# Designing a nanobody against the YciI family protein from Nevskia

Target, YciI family protein (the sequence may be one domain of it): MKHFLVESTYLVPLATLETVRGAHRVYLQAGIDQGMVLCAGPQASGVGGVILVRGDSQETIEAFFASDPYVREGFARYRYVEFKPVLHAPLLADWTGAA

Starting nanobody, the first template, with both chains numbered sequentially as shown: QVQLVESGGGLVQSGDSLRLSCTASGRISSFLYIGWYRQAPGKRRELVADILIGGYLNYADSVKGRFTISRDNTKDTVYLQMNSLKPEDTAVYYCNAKTLRNLRQYWGKGTQVTVSS

Co-folded model of the target and the binder:
């Protein structure tokens, strides 16, 4: 099990992004319900978003995000930063792969 | 491990309607997407329409306003209603899905749609 910070960068104006934002959030919720996505949200600067996600490999995570409405429409570019969650709050023990 | 079975293809005339069905061996409400691709002779396989998890619909520009995709989760079936058919819609239509569990794509064997003038 590998863990990633996924950073998105918006490539279109916010108004254009908003045309599929609801669908994007439902898509991410499916990832949350499956246990892949821990949390996600827009950056305070407004230039993109951040998603914490886990999976077997970066290729697996990329395959998941390939069908994200933001990616399918070309409205955002994603980059992937793998990390090892060596420190975590106790409530995140299961998600961080301690179990 | 998921099987997709298409039906409803055939030979029709320009301006006619046709309805394709694809029945899945798994619960389509938990798929990341399910829908239709088509391939005409000598052309690349292209997306026609699909339904993302949560119900978001996508259509190729060439079929917008003429084709409607829908699903029945109780029958694990997705439909493509094709209205105002044109000779350029002639192709083999393939059901395609990606599952959330393992992120694998699955394809049906395809159903031929032929539109004569």

The structures here are computed, and the verdicts on binding come from scoring those predicted structures, not from measurement.

## 1. L100I

Residue 100 sits in CDR3 of the binder. In the template, Leu100 makes nonpolar contact with Ala30 and Gln34, both on a target helix. The edit swaps it for isoleucine, which has the same atoms in a different branching pattern.

In silico, the design performs about as well as the template, so Leu100 stays. Ile100 rests against the same two target residues. The likely reason is that the two side chains are nearly equal in size and greasiness.

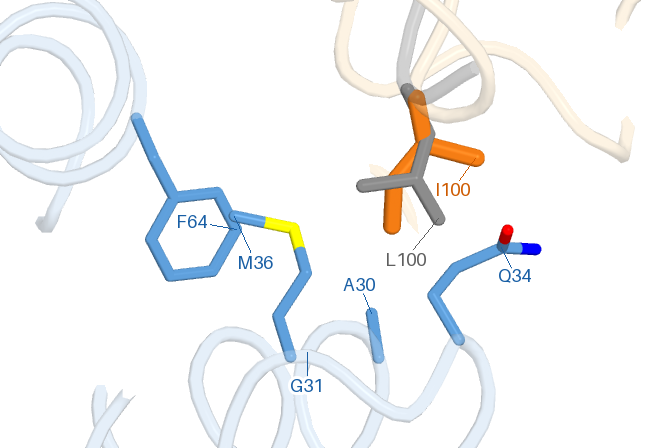
L100I in close-up, with the old side chain in gray, the new one in orange and target residues Ala30, Gln34, Met36 and Phe64 among those in blue. Dashes in these pictures mark polar contacts in a single prediction; the discussion ignores those that don't recur across predictions.

## 2. G54R

Gly54 is in CDR2. Having no side chain, it makes only slight contact with the target's Val26. The edit puts a long, positively charged arginine there.

This change is predicted to diminish binding severely, and the template is kept. The model no longer settles on a reliable docked arrangement, so there are no new contacts to interpret. A plausible reason is bulk: a large side chain may not fit where glycine lies close to the target.

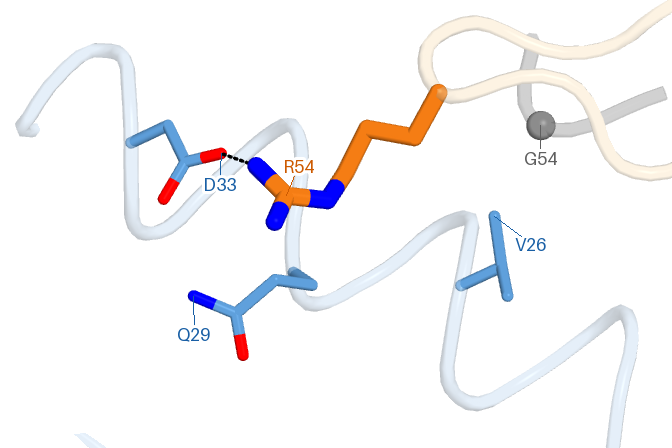
G54R in close-up, with target residues Val26, Gln29 and Asp33.

## 3. Y33E + D50N + G54L

Three binder positions change together. Tyr33, in CDR1, lies against the target's Ser67. Asp50, in CDR2, forms a salt bridge with the target's Arg72. Gly54 again has only its light contact with Val26. The edits give residue 33 a negative charge, take the charge away from residue 50 and add a greasy side chain at 54.

The design underperforms the template by a wide margin in silico, and none of the edits is carried forward. No trustworthy pose emerges. Asparagine is uncharged and cannot replace the salt bridge to Arg72, which may contribute, but the bundle does not show which edit does the damage.

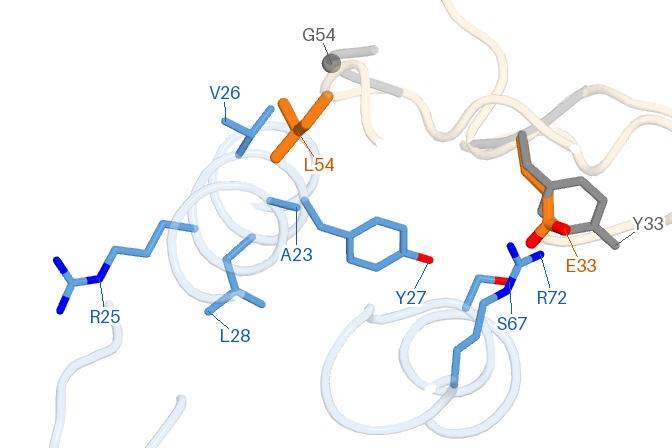
G54L and Y33E laid onto the earlier design's pose, with target residues Val26, Tyr27, Ser67 and Arg72 among those drawn.

## 4. Y33D + G54K + L100V

The template is still the starting sequence. Tyr33 touches Ser67, Gly54 lies near Val26, and Leu100 covers Ala30 and Gln34. The edits place a short acid at 33, a long basic side chain at 54 and a smaller nonpolar one at 100.

Together they are expected to hurt binding badly, and the template stands. The predicted complex is too uncertain to assign contacts to any of the three. Valine keeps the nonpolar character of residue 100, so the larger changes at 33 and 54 look like the likelier causes, though nothing here separates them.

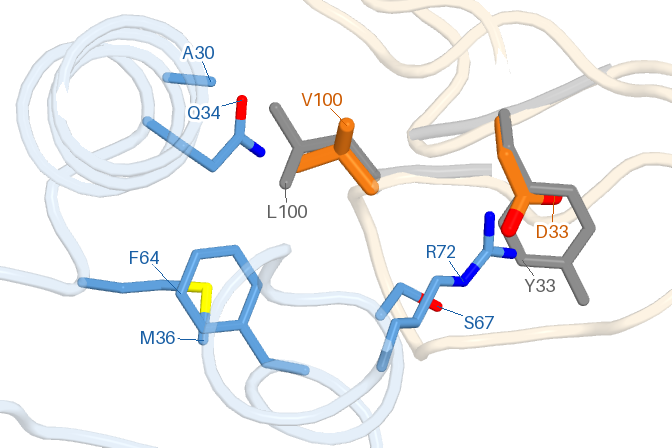
L100V and Y33D laid onto the earlier design's pose, with target residues Ala30, Gln34, Ser67 and Arg72 among those drawn.

## 5. N58D

Asn58, toward the end of CDR2, sits at the margin of the interface, lightly touching the target's Arg72 and Glu73. The edit makes it aspartate, similar in size but negatively charged.

The design is predicted to bind less well than the template, a clear loss though not among the steepest, and Asn58 is retained. The docked position becomes unreliable. Repulsion from Glu73 is a reasonable suspect, even though Arg72 next to it could have welcomed the charge.

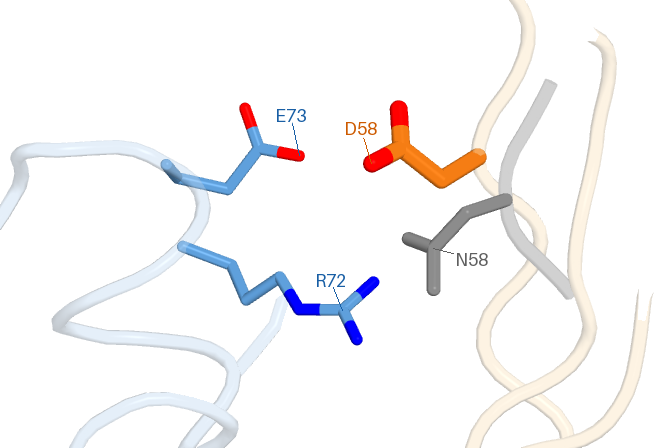
N58D in close-up, with target residues Arg72 and Glu73.

## 6. L103V

Leu103, in CDR3, rests against the target's Phe64. The edit trims it to valine, which is still nonpolar but smaller.

The design outperforms the template by a large margin in silico and becomes the new template, so Val103 is carried forward. Val103 now meets Thr60 and Ala63 as well as Phe64. Elsewhere, the binder's Tyr33 reaches Arg72, and Lys98 gains a hydrogen bond to Ser67. The smaller side chain may let the two surfaces come together more closely, which would fit contacts appearing well beyond the edited residue.

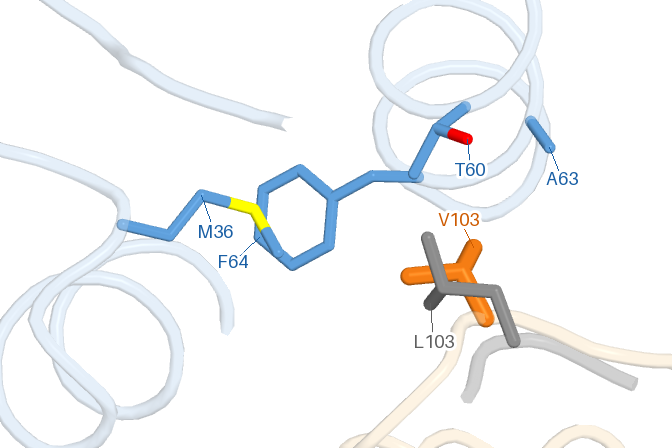
L103V in close-up, with target residues Met36, Thr60, Ala63 and Phe64.

## 7. Y33A + D50E + L100I

With Val103 in place, Tyr33 contacts Ser67 and Arg72, Asp50 holds its salt bridge with Arg72, and Leu100 covers Ala30 and Gln34. The edits cut residue 33 down to alanine, lengthen the acid at 50 and bring isoleucine back to 100.

Binding is predicted to improve clearly, and all three edits join the template. Ala33 keeps only a faint contact with Ser67. Glu50 retains the salt bridge and adds a hydrogen bond to Ser67, while Ile100 now touches Gln34 alone. Two framework residues of the binder also engage Arg72, Tyr37 through a hydrogen bond and Leu47 through packing. Leu52 gains Tyr27 as Ile53 loses it. The longer acid and the space left by the tyrosine may both favor this arrangement around Arg72, but the edits were not tested separately.

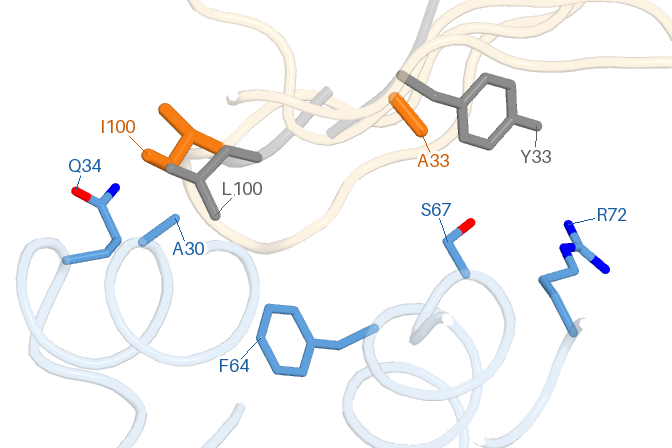
L100I and Y33A in close-up, with target residues Gln34, Phe64, Ser67 and Arg72 among those drawn.

## 8. I53L + Y56F + I100L

Ile53 and Tyr56 are CDR2 residues that lie on the target's helices: Ile53 against Ala30, and Tyr56 against Val20, Ala23 and the nearby Pro69. Ile100 touches Gln34. The edits reshape one greasy side chain, remove the tyrosine's hydroxyl and return residue 100 to leucine.

Mild as the swaps look, the design falls far below the template in silico, and the template is unchanged. The model loses confidence in the whole docked arrangement. The contacts do not explain why, since all three replacements keep a nonpolar surface, and the bundle hides which one matters.

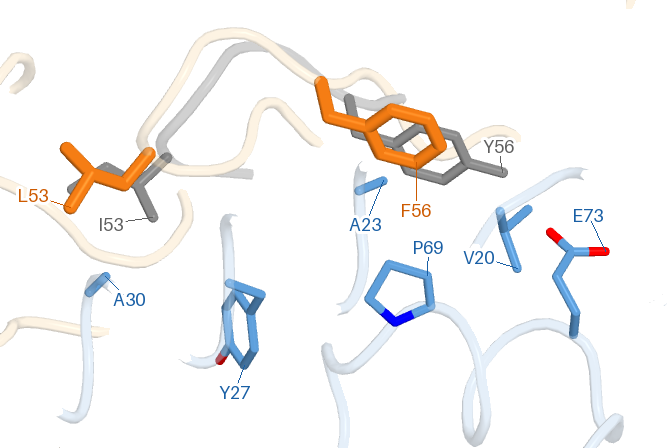
Y56F and I53L in close-up, with target residues Val20, Ala23, Ala30 and Pro69 among those drawn.

## 9. Y56S + K98P + N102W

Tyr56 covers Val20, Ala23 and Pro69. Lys98, in CDR3, hydrogen-bonds through its side chain to the backbone of Ala63 and also to Ser67, despite lying close to the like-charged Arg72. Asn102 grazes Asp56 and Thr60. The edits install a small polar serine, a proline and a bulky tryptophan.

A large loss of binding is predicted, so nothing is carried forward. No dependable interface remains to examine. Serine gives up most of the tyrosine's nonpolar surface and proline cannot make the lysine's hydrogen bonds; either could matter, and the tryptophan cannot be cleared.

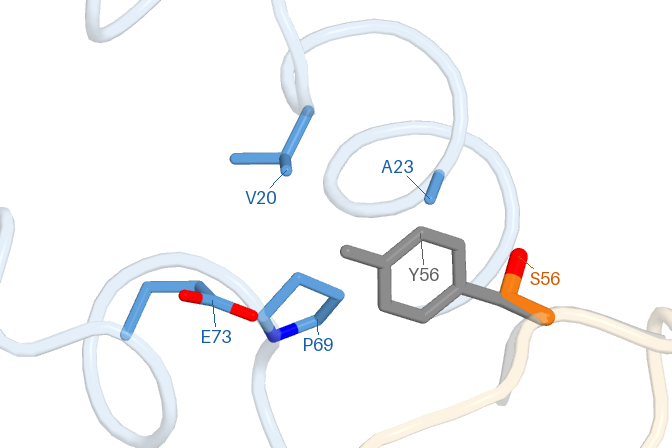
Y56S laid onto the earlier design's pose, with target residues Val20, Ala23, Pro69 and Glu73.

## 10. E50N

This design has a single edit. Glu50 forms a salt bridge with Arg72 and a hydrogen bond with Ser67. Asparagine is shorter and has no charge.

The edit is expected to hurt binding greatly, and Glu50 stays. The binder adopts a different pose, in which Asn50 has no lasting contact with the target. Because nothing else changes, the loss can be assigned to this position, most likely to the missing negative charge opposite Arg72.

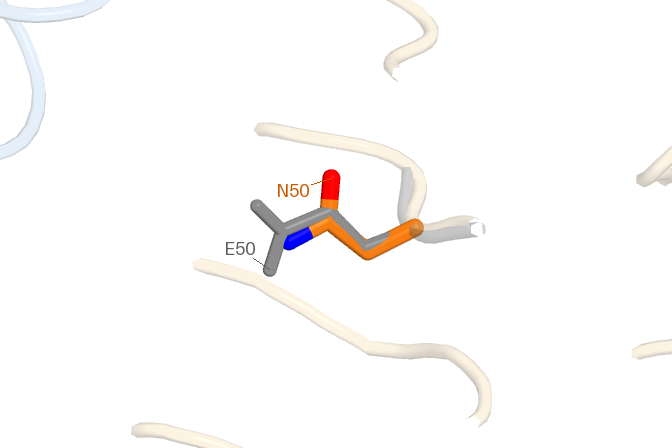
E50N with the old binder laid onto the new pose, where no target residue is close enough to be drawn.

## 11. N58Y

In the current template, Asn58 is more engaged than it was at the start: its side chain hydrogen-bonds to the backbone of Ser67 and lies along Arg72. The edit introduces a large aromatic side chain.

Predicted binding is essentially level with the template, which is kept. Tyr58 covers Arg72 and Glu73 but gives up the hydrogen bond to Ser67. Nearby, Tyr56 gains a hydrogen bond to Glu73 while the framework's Lys64 loses its salt bridge with that residue. The gains and losses may simply cancel.

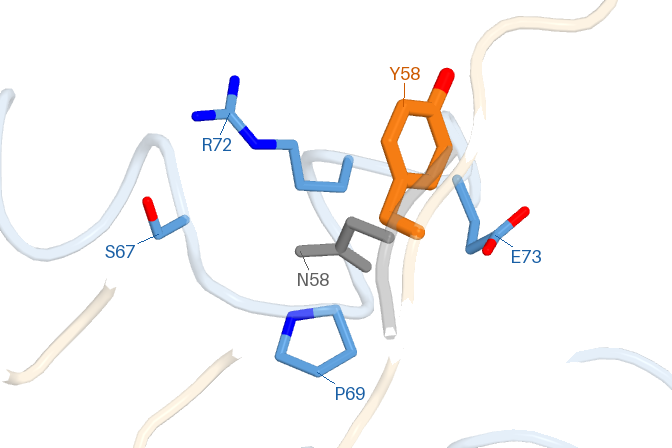
N58Y in close-up, with target residues Ser67, Pro69, Arg72 and Glu73.

## 12. E50D + K98R + V103L

Glu50 pairs with Arg72 and Ser67, Lys98 bonds to Ala63's backbone and to Ser67, and Val103 fills in against Met36, Thr60, Ala63 and Phe64. The edits shorten the acid, exchange one basic residue for another and restore the original leucine at 103.

In silico the design does far worse than the template, which remains in place. Arg98 keeps both hydrogen bonds. Asp50, however, has no steady partner, and Leu103 holds only Met36 and Phe64. The hydrogen bonds from Tyr37 and Asn58 vanish, as does Lys64's salt bridge. Aspartate may be too short to reach Arg72 in this pose, but the return of leucine could be equally to blame.

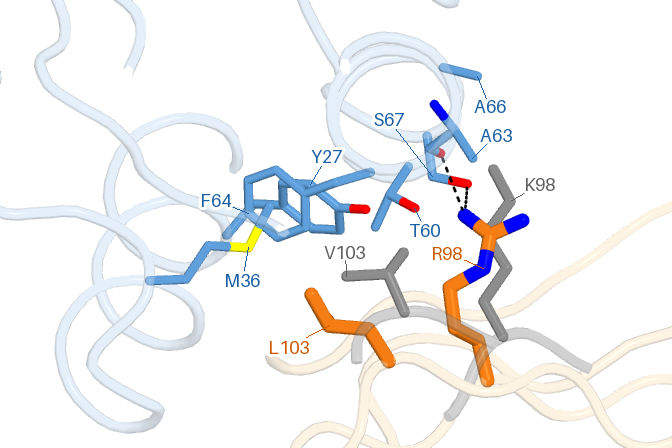
V103L and K98R in close-up, with target residues Met36, Ala63, Phe64 and Ser67 among those drawn.

## 13. N58H + I100L + R101K

Asn58 has its hydrogen bond to Ser67's backbone and its contact with Arg72. Ile100 touches Gln34, and Arg101, beside it in CDR3, only brushes that residue. The edits bring in histidine, leucine and lysine.

The outcome is a near tie, so the template does not change. His58 stays on Arg72 and swaps its bond to Ser67 for one to Glu73. Leu100 makes light contact with Ala30 and Gln34, and Lys101 has no steady contact. Tyr56 gains a hydrogen bond to Glu73 as Lys64 loses its salt bridge there. Again, polar contacts seem to be traded rather than added.

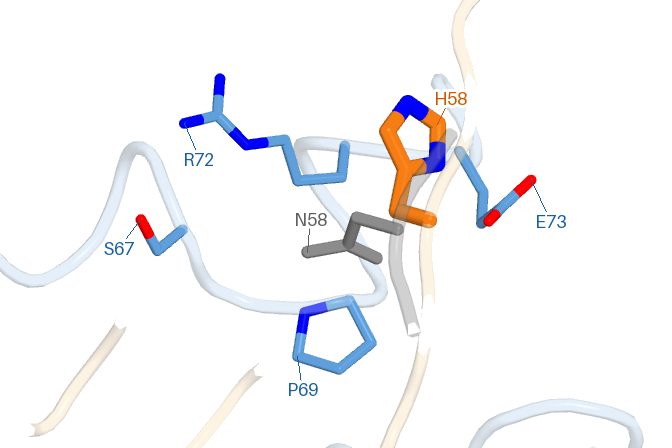
N58H in close-up, with target residues Ser67, Pro69, Arg72 and Glu73.

## 14. E50H + G54Y + V103M

Glu50 holds Arg72 and Ser67, Gly54 lies beside Val26, and Val103 sits among Met36, Thr60, Ala63 and Phe64. The edits replace the acid with histidine, the glycine with tyrosine and the valine with the longer methionine.

The combination is predicted to diminish binding drastically, and the template holds. No convincing pose is found. Histidine cannot supply the negative charge that faces Arg72, which may be part of the reason, but the two bulkier side chains are also open to suspicion.

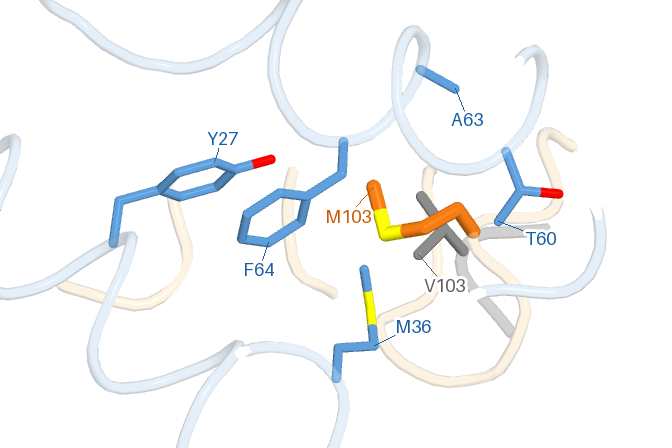
V103M laid onto the earlier design's pose, with target residues Met36, Thr60, Ala63 and Phe64 among those drawn.

## 15. L52I + I100K + R101K

Leu52, in CDR2, lies against Tyr27 and Pro69. Ile100 contacts Gln34, which Arg101 barely reaches. The edits rebranch the side chain at 52 and place lysines at 100 and 101.

The design is expected to help, outperforming the template by a clear step, and all three edits are carried forward. Each new side chain keeps its predecessor's target contacts. Around them, Ile53 regains Tyr27 and Tyr56 gains a hydrogen bond to Glu73, while Leu32 in CDR1 lets go of Tyr27. Lysine may suit polar Gln34 better than isoleucine does, but the edits' separate effects are unknown.

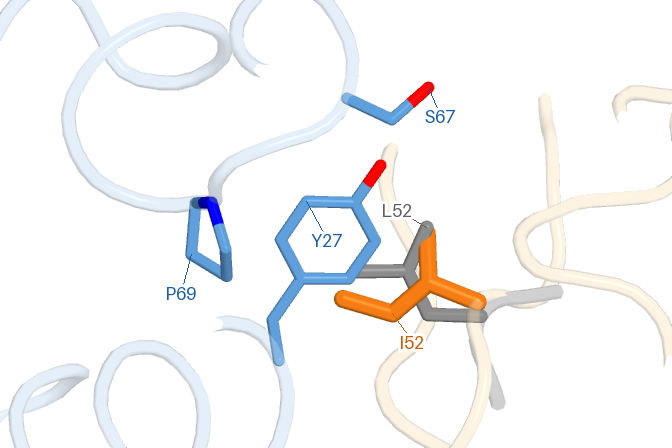
L52I in close-up, with target residues Tyr27, Ser67 and Pro69.

## 16. Y56F

Tyr56 covers Val20, Ala23 and Pro69 and now also hydrogen-bonds to Glu73. Phenylalanine keeps the ring and drops the hydroxyl.

Predicted binding barely moves, so Tyr56 stays. Phe56 keeps all three nonpolar contacts and loses only the hydrogen bond. That suggests the ring's nonpolar surface matters more here than the bond to Glu73.

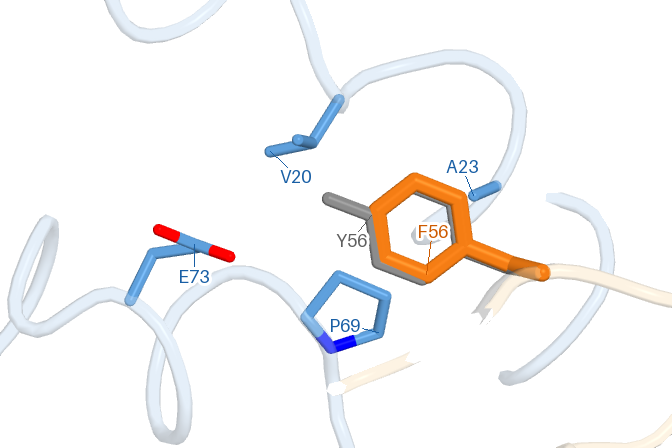
Y56F in close-up, with target residues Val20, Ala23, Pro69 and Glu73.

## The best design

The best design is the one from L52I + I100K + R101K, which also carries Y33A, D50E and L103V. It is predicted to bind far better than the starting nanobody, and its modelled interface is confident.

Final sequence: QVQLVESGGGLVQSGDSLRLSCTASGRISSFLAIGWYRQAPGKRRELVAEIIIGGYLNYADSVKGRFTISRDNTKDTVYLQMNSLKPEDTAVYYCNAKTKKNVRQYWGKGTQVTVSS

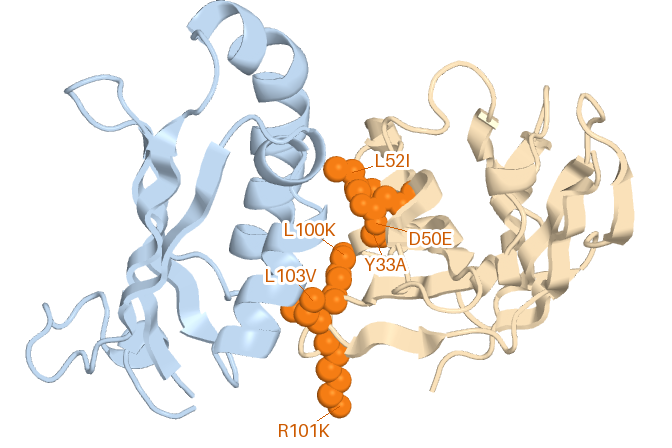
The whole final complex, with the target in pale blue, the binder in pale orange and the side chains that differ from the start shown as orange spheres.

## What this target wants from a binder

The predictions favor a negative charge at binder position 50, facing the target's Arg72. Glutamate serves in the best design; asparagine alone is costly, and the bundles carrying asparagine, aspartate or histidine into that position also fail. Aspartate did work in the starting pose, so the need for the longer acid is likely rather than proven.

At position 103, a small nonpolar side chain suits the surface formed by Met36, Thr60, Ala63 and Phe64. Valine is strongly preferred to leucine in the one direct comparison. Leucine and methionine later appear only in failing bundles, which agrees with this but does not settle it.

CDR2 should offer nonpolar surface to the target's helices: isoleucine at 52 and 53 against Tyr27, Ala30 and Pro69, and an aromatic ring at 56 over Val20, Ala23 and Pro69. Tyrosine and phenylalanine are about equal at 56. Lys98 is worth keeping for its hydrogen bonds to Ala63's backbone and Ser67, although its replacements were never tested alone.

Some positions are forgiving. Position 58 accepts asparagine or tyrosine, and histidine within a neutral bundle, but aspartate beside Glu73 is disfavored. Position 100 tolerates leucine or isoleucine, and lysine appears there in the best design.

The clearest thing to avoid is a side chain at Gly54. Arginine fails there alone, and leucine, lysine and tyrosine all appear in failing bundles. Acids at position 33 are also poor bets, while alanine belongs to a bundle that improves the prediction.